How can a small protein hold on to a long, helical surface where oily side chains lie among charged and polar ones? That is the problem posed by this site on GrpE from unclassified Candidatus Omnitrophota. Covering hydrocarbon generally pays, but any polar group cut off from water needs a new partner.

The target sequence: MIDDQDIQDDDQPVEPEAKVILTAAEYDALVKEAQDYKEKYLRLYAEFDNARKRMEREKIEFIKYANEGLILEFLDILDDLHRSVDAVKAQAGTDPNLAKGLELVVKRLDDVLARNGVKVIEAKGKPFDHDQHEVLMQEESDRHDDNVVMDEFQKGYKLHDKVVRTAKVKLAKKKSA

The starting binder, a 63-residue minibinder: DIIEALKKRIELQKALIPILKELIKKVKDSGNDDFVKFLEKIIDTMEKQYNDIMEEFKEEEKQ

Computed backbone of the complex, before any changes:
Amino acid sequence: MIDDQDIQDDDQPVEPEAKVILTAAEYDALVKEAQDYKEKYLRLYAEFDNARKRMEREKIEFIKYANEGLILEFLDILDDLHRSVDAVKAQAGTDPNLAKGLELVVKRLDDVLARNGVKVIEAKGKPFDHDQHEVLMQEESDRHDDNVVMDEFQKGYKLHDKVVRTAKVKLAKKKSA
Amino acid sequence: DIIEALKKRIELQKALIPILKELIKKVKDSGNDDFVKFLEKIIDTMEKQYNDIMEEFKEEEKQ
Repeated sequence: MIDDQDIQDDDQPVEPEAKVILTAAEYDALVKEAQDYKEKYLRLYAEFDNARKRMEREKIEFIKYANEGLILEFLDILDDLHRSVDAVKAQAGTDPNLAKGLELVVKRLDDVLARNGVKVIEAKGKPFDHDQHEVLMQEESDRHDDNVVMDEFQKGYKLHDKVVRTAKVKLAKKKSA
Repeated sequence: DIIEALKKRIELQKALIPILKELIKKVKDSGNDDFVKFLEKIIDTMEKQYNDIMEEFKEEEKQ
């Protein structure tokens, strides 16, 4: 864009420049106008740079969480798989090769999800955390501190730093007097 | 942006699908037909999504 400026009109001898006479007020007004434009330029540049940085962060987050939808659909599957493997392992007379084979495949699935940022939320034995846990039931207990997770009804998961499903838990509650 | 997000989806599907197919083989020997159908549906969904993504890549190449 810079290269197409006109230069074709400069065939005049140098003559005395016309003098421009300004009052002090006119000079101050021009200086103020120039300063206002400089401030506007600097403000616009700062706003543009901030917007650019924000868009870059948003792009990174979008890519980071691209698989959230697929992972959410897969979590119910993962629950069923883990439950099925546990049931097969608990049955008397189960073929040991079948049980081992299922366990290894489920571990490979867990490993793939872990490499993609999926982490299980630790719940049992931990203090309640309303960001990561959802209470389905409270039960009086002498053996646990108040508001400690006694049991887990459904596993919770995170994708990177985002809780995509809370753990469904039972909390301990001290007996009322 | 969209292309990179689709690539991440494809990589996850490529890792999961063969593992699920191996699981089906092991479960078929147990006679648990309901579990096999469950796994087959999941694989079908993932393969359909993969094919849709690959069609989108073909349209992008034509531009």

All structures and binding effects here are computed predictions, not laboratory measurements.

The binder's first helix runs from target Phe62 and Ile63, past Leu70 and Val112, to Val105. Its second helix meets target Phe74, Ile77 and Leu81. Each step edits the running best binder, initially the starting design, and edits carry forward only when they improve on it.

Problem: Would Leu12→Ile with Ile19→Tyr hurt the binder's grip on the target?

Solution: Yes, the pair is predicted to weaken binding. In the first helix, binder Leu12 rests against target Asn67 and Leu70, and binder Ile19 against target Arg108 and Leu109. The variant cannot be placed reliably. Altered branching or added bulk could spoil the fit, but neither edit can be blamed alone.

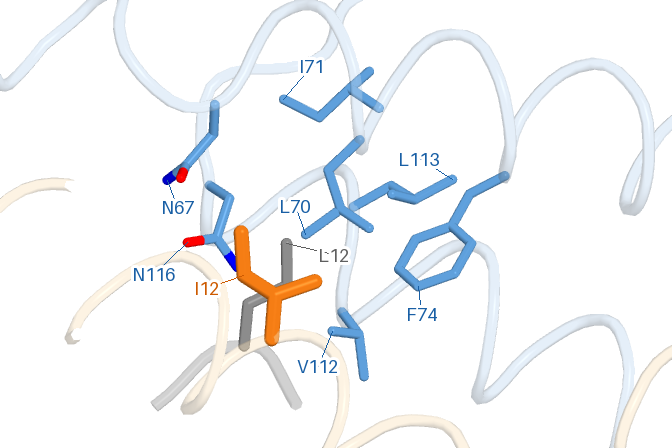
Leu12→Ile, with the old side chain gray, the new one orange and target residues blue, including Asn67, Leu70 and Ile71. Throughout, dashed lines are the polar contacts of just the one model drawn; the discussion ignores those that don't recur across predictions.

Problem: Rate Leu39→Ala as positive, negative or null for affinity.

Solution: Null, by prediction. Binder Leu39, in the second helix, only grazes target Leu81, and alanine makes no lasting contact. There seems to be little to lose here.

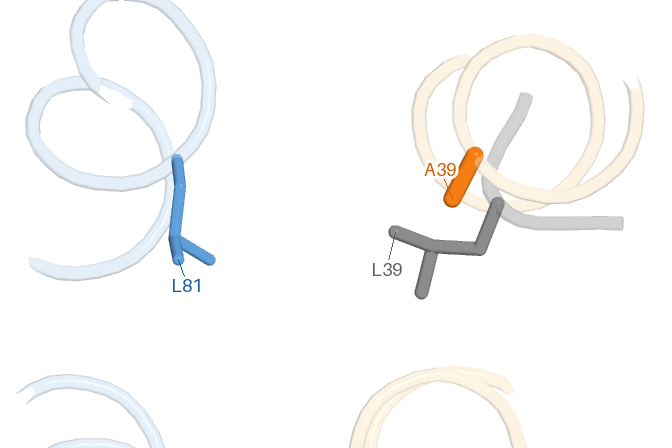
Leu39→Ala beside target Leu81.

Problem: True or false: the Glu4→Gln variant would outperform the running best in binding the target.

Solution: False, the two are predicted to tie. Near the start of the first helix, both side chains lie against target Ile63. Glutamine keeps the shape and drops the charge, which apparently matters little to this nonpolar neighbor.

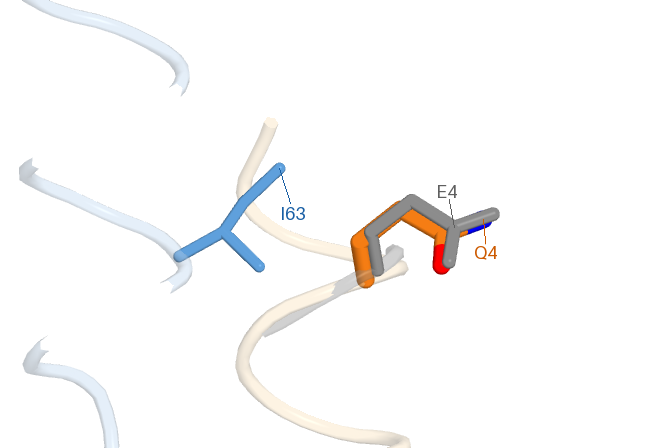
Glu4→Gln beside target Ile63.

Problem: Might the variant with Arg9→Ile and Ile42→Phe be expected to bind more poorly?

Solution: No; predicted binding is similar. Binder position 9 trades a hydrogen bond to the backbone of target Ala66 for packing against that residue. In the second helix, Phe42 keeps target Ile77 and adds Leu70 and Phe74, while binder Leu12 gains target Ile71. Gains and losses may cancel, or both may be small.

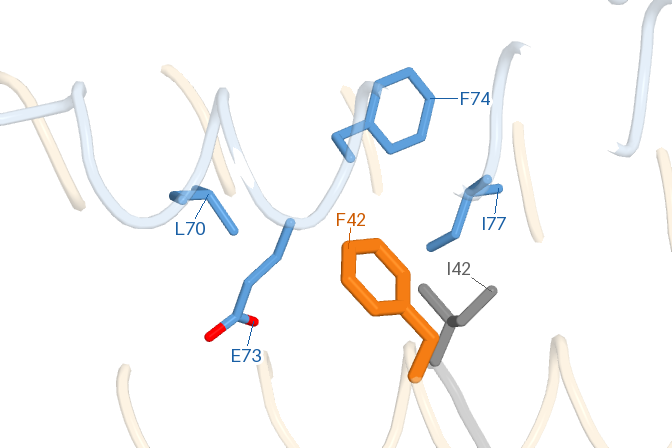
Ile42→Phe among target Leu70, Glu73, Phe74 and Ile77.

Problem: Does the binder bind the target better with Lys26→Glu?

Solution: No, modelled binding is about the same. Late in the first helix, binder Lys26 lies on target Gly101 and Val105, whereas glutamate only brushes target Leu98, Leu102 and Val105. The sign of the charge seems unimportant beside this uncharged patch.

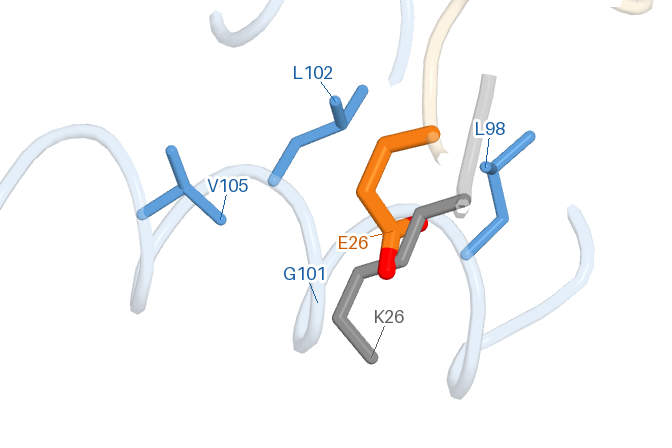
Lys26→Glu near target Leu98, Gly101, Leu102 and Val105.

Problem: Would Leu23→Thr hurt the binder's grip?

Solution: No, binding is expected to hold steady, though the variant's placement is uncertain. Binder Leu23, in the first helix, sits against target Leu81, Leu102 and Val105. These contacts do not explain why smaller, more polar threonine is tolerated.

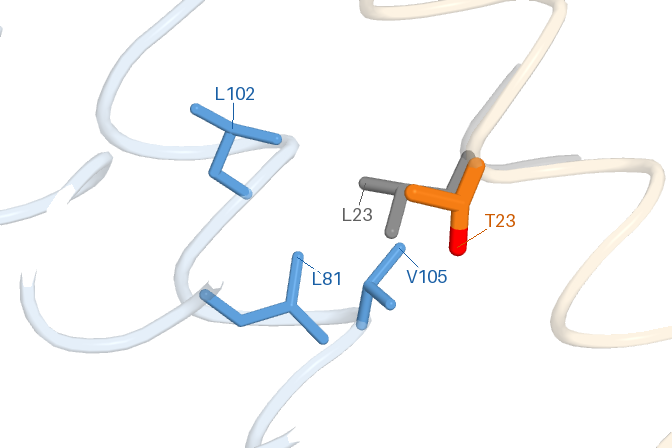
Leu23→Thr near target Leu81, Leu102 and Val105.

Problem: Rate Leu16→Thr with Gln49→Asn as positive, negative or null for affinity.

Solution: Negative, as computed. Binder Leu16 meets target Val112 from the first helix, while binder Gln49 skims target Leu70 and Glu73 from the second. No dependable arrangement emerges for the variant. Losing leucine's oily surface is a plausible cause, but the edits are not tested separately.

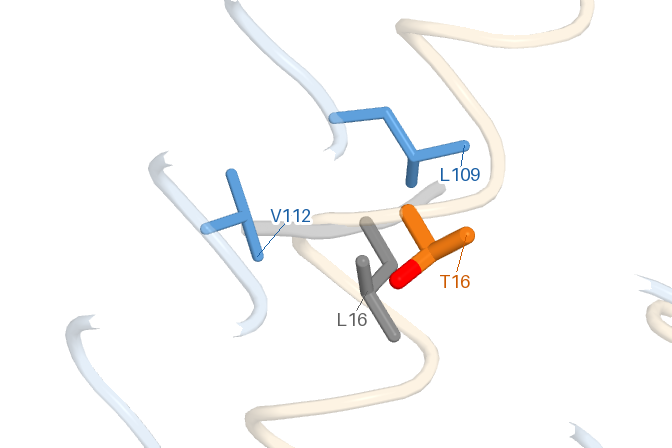
Leu16→Thr near target Leu109 and Val112.

Problem: True or false: the Leu12→Gln variant would outperform the running best.

Solution: False, it is predicted to underperform. Leucine fits against target Asn67 and Leu70, and with glutamine the binder's position becomes unclear. This step isolates binder position 12, and suggests that a polar amide is a poor substitute for hydrocarbon there.

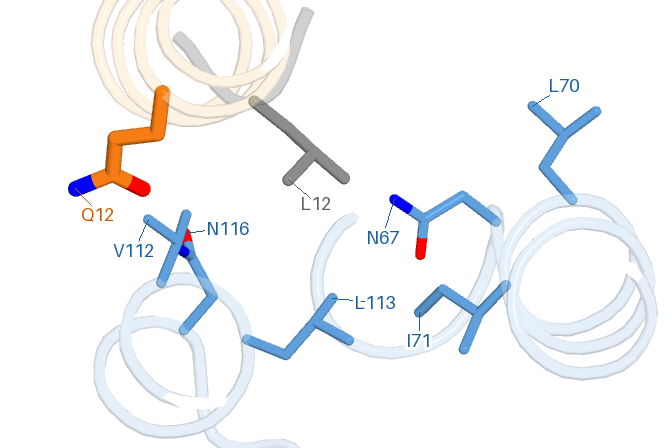
Leu12→Gln among target Asn67, Leu70, Ile71, Val112, Leu113 and Asn116.

Problem: Might the Ala5→Tyr variant be expected to bind more poorly?

Solution: No; it is expected to bind better. Early in the first helix, alanine touches only target Phe62, while tyrosine also reaches Ala66. Binder Arg9 now packs against target Ala66 too, and binder Leu12 gains target Ile71 and Asn116. The ring probably covers more nonpolar surface and helps seat the helix. Tyr5 joins the running best.

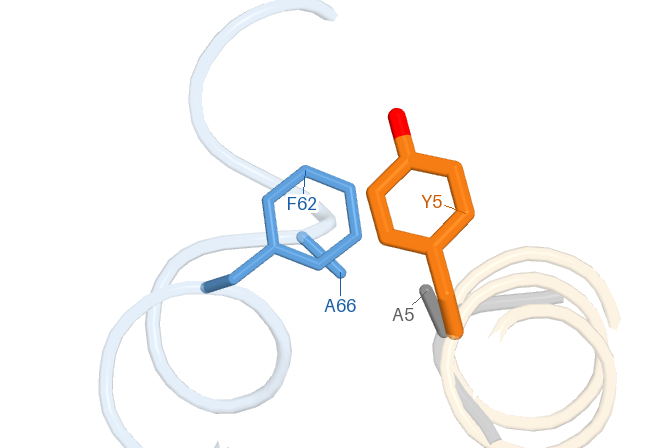
Ala5→Tyr beside target Phe62 and Ala66.

Problem: Does the binder bind better with Met46→Tyr?

Solution: No, predicted binding is worse. Binder Met46, in the second helix, leans on target Phe74, and tyrosine keeps that contact while adding Leu70. The contacts therefore do not explain the loss. Perhaps a rigid ring with a hydroxyl fits less comfortably than flexible methionine.

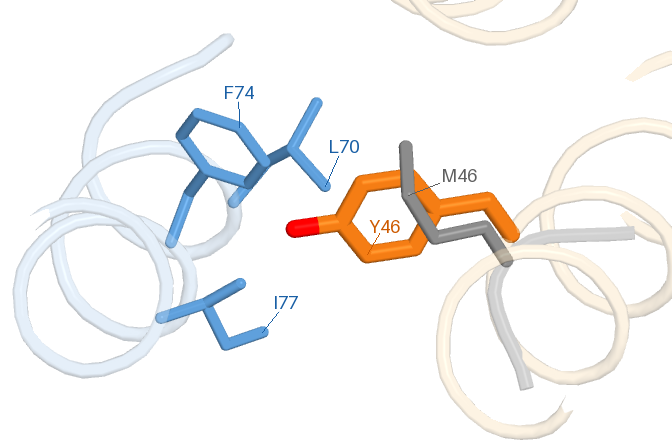
Met46→Tyr near target Leu70, Phe74 and Ile77.

Problem: Would Lys26→Leu hurt the binder's grip?

Solution: No, it is predicted to improve it. Lysine lies on target Gly101 and Val105, while leucine settles against Leu98, Gly101 and Leu102. Since reversing the charge makes little difference, the likely gain comes from giving this oily patch an uncharged, oily partner. Leu26 joins Tyr5 in the running best.

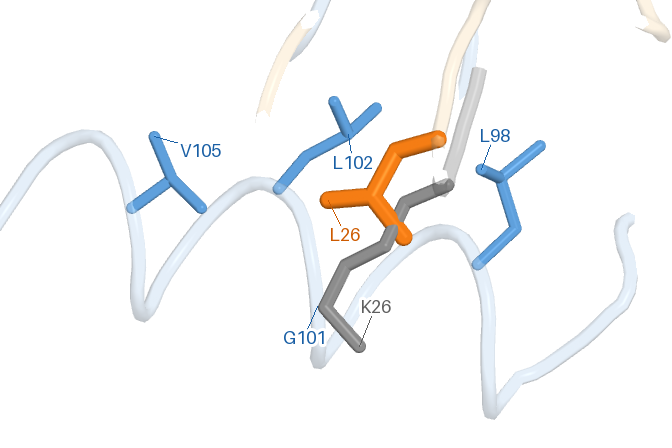
Lys26→Leu near target Leu98, Gly101, Leu102 and Val105.

Problem: Rate Glu4→Ile as positive, negative or null for affinity.

Solution: Null, as modelled. Isoleucine touches target Ile63 more lightly than glutamate does, and binder Lys8 loses contact with target Lys64. A hydrophobic side chain evidently brings no automatic reward, even beside a hydrophobic neighbor.

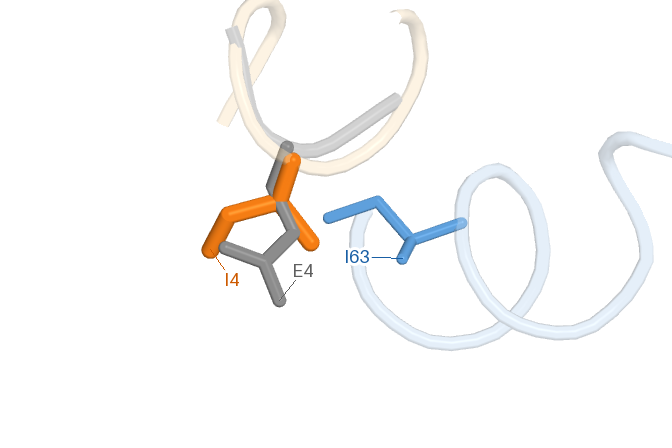
Glu4→Ile beside target Ile63.

Problem: True or false: the variant with Glu4→Ser and Leu12→His would outperform the running best.

Solution: False, it is predicted to fall far short. Binder Glu4 rests on target Ile63, and binder Leu12 now nestles among target Asn67, Leu70, Ile71 and Asn116. The variant's contacts cannot be trusted. Because position 4 tolerates other edits, the polar histidine ring is the likelier cause.

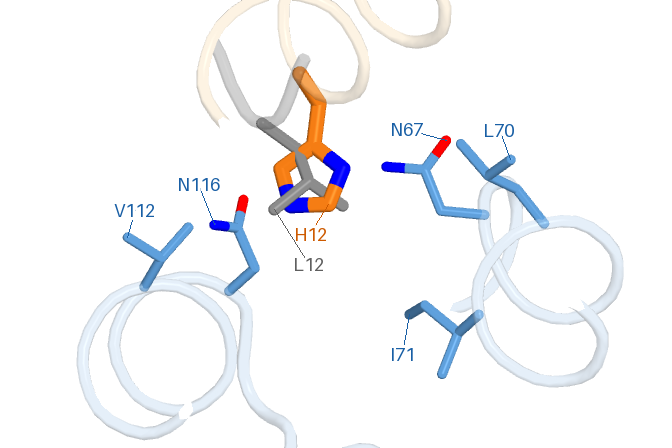
Leu12→His among target Asn67, Leu70, Ile71, Val112 and Asn116.

Problem: Might the variant with Leu23→Asp and Leu39→Ile be expected to bind more poorly?

Solution: Yes, far poorer binding is expected. Binder Leu23 contacts target Leu81 and Val105, while binder Leu39 just reaches target Ile77. The variant finds no convincing placement. With threonine tolerated at 23 and alanine at 39, the likeliest cost is burying aspartate's full charge against hydrocarbon.

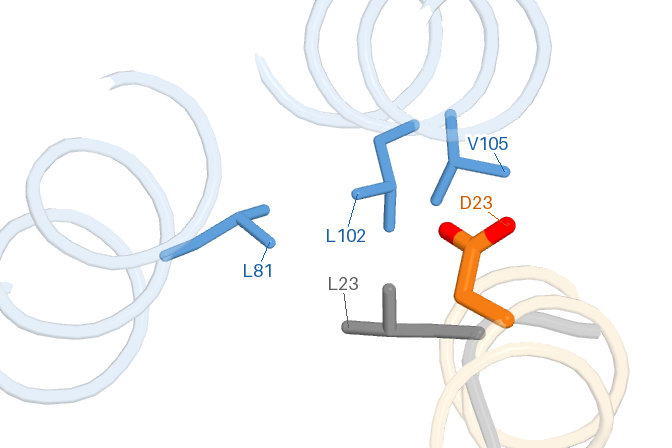
Leu23→Asp, laid onto the earlier design's pose, near target Leu81, Leu102 and Val105.

Problem: Does the binder bind better with Ile42→Ser?

Solution: No, computed binding is about the same. Isoleucine presses against target Ile77, which small, polar serine hardly reaches. Together with the earlier phenylalanine variant, this suggests that binder position 42 carries little of the load.

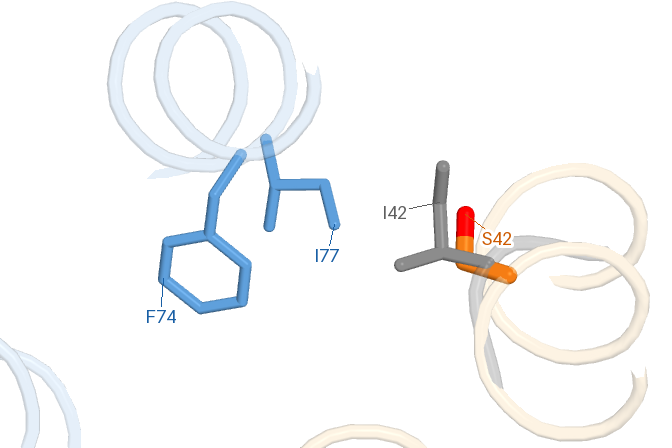
Ile42→Ser near target Phe74 and Ile77.

Problem: Would Ala15→Thr with Val27→Pro hurt the binder's grip?

Solution: Yes, predicted binding weakens greatly. Both edits lie in the first helix. Thr15 keeps alanine's contact with target Val112, while Pro27 loses valine's light touch on target Leu102. Binder Glu22 also loses target Val105, and binder Phe35 loses target Asp80. Proline cannot donate a backbone hydrogen bond and may distort the helix, though threonine could contribute.

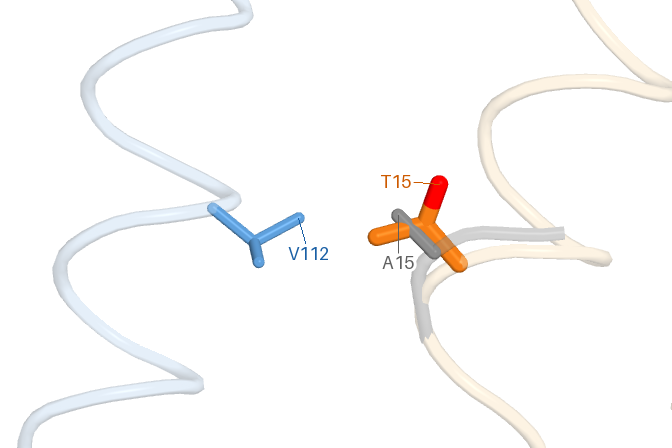
Ala15→Thr beside target Val112.

Problem: Rate Lys8→Ser with Leu12→Arg as positive, negative or null for affinity.

Solution: Strongly negative, by prediction. In the first helix, binder Lys8 lies along target Ile63 and Lys64 and makes a backbone hydrogen bond to Asn67. The variant cannot be positioned with confidence. Serine probably gives up that packing, while arginine would bring charge to leucine's place beside target Leu70 and Ile71. Both may hurt.

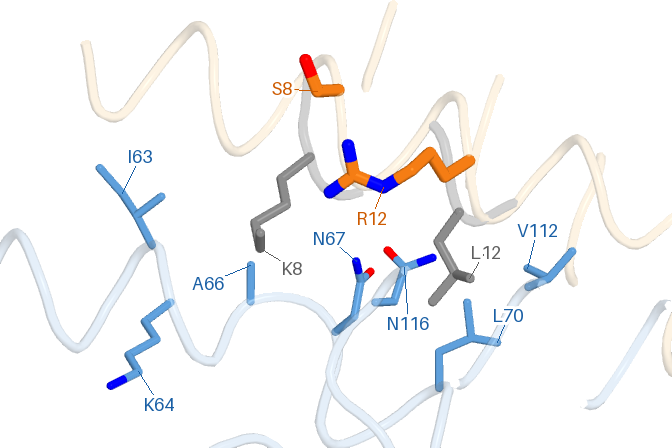
Leu12→Arg and Lys8→Ser, laid onto the earlier design's pose, near target Ile63, Lys64, Asn67 and Leu70.

Problem: True or false: the Lys8→Gln variant would outperform the running best.

Solution: False, it is expected to underperform. Glutamine keeps target Ile63 and the backbone hydrogen bond to Asn67 but loses Lys64, while binder Asp1 gains target Lys59. Lysine's length or charge may matter. The lost contact alone is a weak explanation, since Glu4→Ile removes it without a predicted penalty.

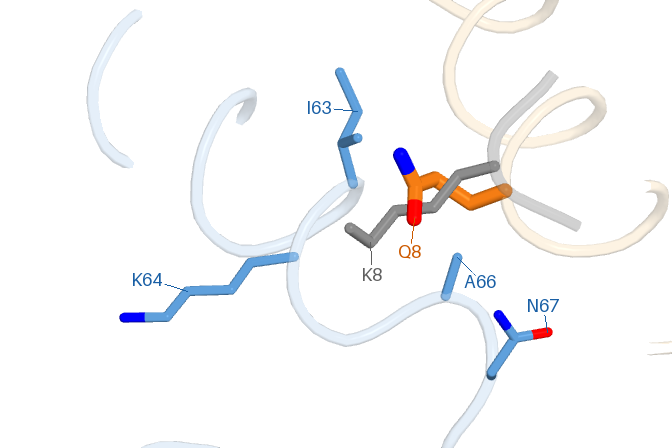
Lys8→Gln near target Ile63, Lys64, Ala66 and Asn67.

Problem: Might the variant with Ala15→Asn and Pro18→Ala be expected to bind more poorly?

Solution: No; it is predicted to bind far better. Asn15 touches target Val112 less than alanine does, and binder position 18 has no steady contact before or after. Elsewhere, binder Asp1, Leu16 and Ile19 gain target Lys59, Leu70 and Val112, respectively, while binder Lys8, Leu16 and Leu20 lose target Lys64, Val112 and Phe74. Replacing a mid-helix proline with helix-friendly alanine may let the first helix reseat, but neither edit is tested alone. Both join the running best.

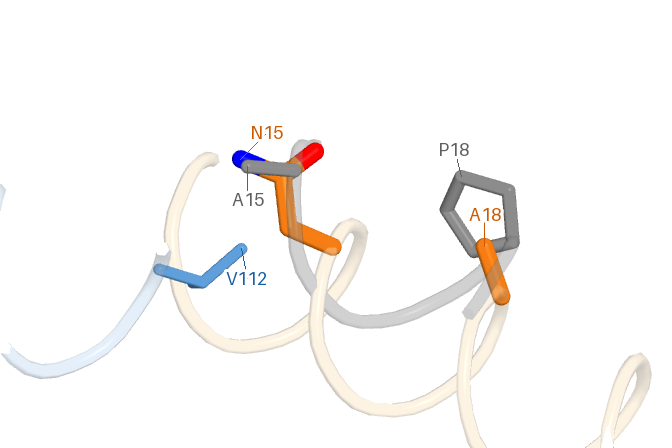
Ala15→Asn and Pro18→Ala with target Val112.

The best design overall carries Ala5→Tyr, Ala15→Asn, Pro18→Ala and Lys26→Leu. It is predicted to bind far better than the start, and its interface is modelled with confidence.

Its sequence: DIIEYLKKRIELQKNLIAILKELIKLVKDSGNDDFVKFLEKIIDTMEKQYNDIMEEFKEEEKQ

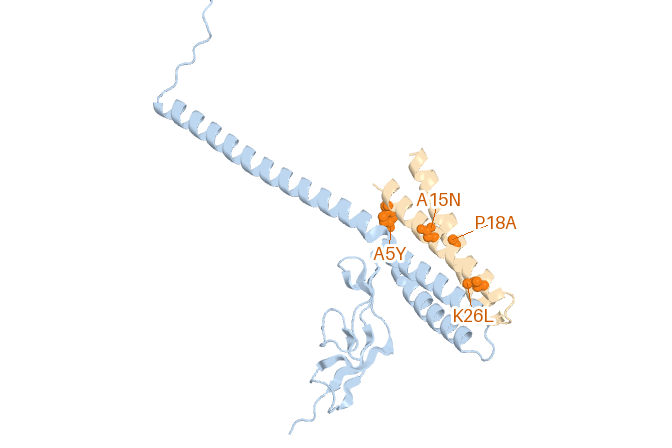
The whole final complex, with the target pale blue, the binder pale orange and side chains that differ from the start as orange spheres.

What does this target want from a binder? The predictions favor a long helix with a nonpolar stripe and good coverage at both ends. Binder position 5 suits an aromatic ring over target Phe62 and Ala66, and position 26 suits leucine beside target Gly101, Leu102 and Val105. Between them, binder Leu12 appears central, fitting among target Asn67, Leu70, Ile71 and Asn116, and lysine is preferred at binder position 8, against target Ile63.

In the final model, binder Leu16, Ile19, Leu20 and Leu23 continue the stripe, and binder Glu22 forms a salt bridge with target Arg108. From the second helix, Phe35 and Phe38 cover target Leu81, and binder Met46, favored over tyrosine, meets target Phe74. Most of these supporting roles rest on contacts rather than isolated edits. Binder positions 4, 39 and 42 look more forgiving.

The predictions argue against polar or charged replacements for binder Leu12 and, less directly, against a charge at position 23 or proline within the first helix. They favor Asn15 and Ala18 as a pair although neither makes much contact, so the shape of the helix deserves as much attention as the side chains facing the target.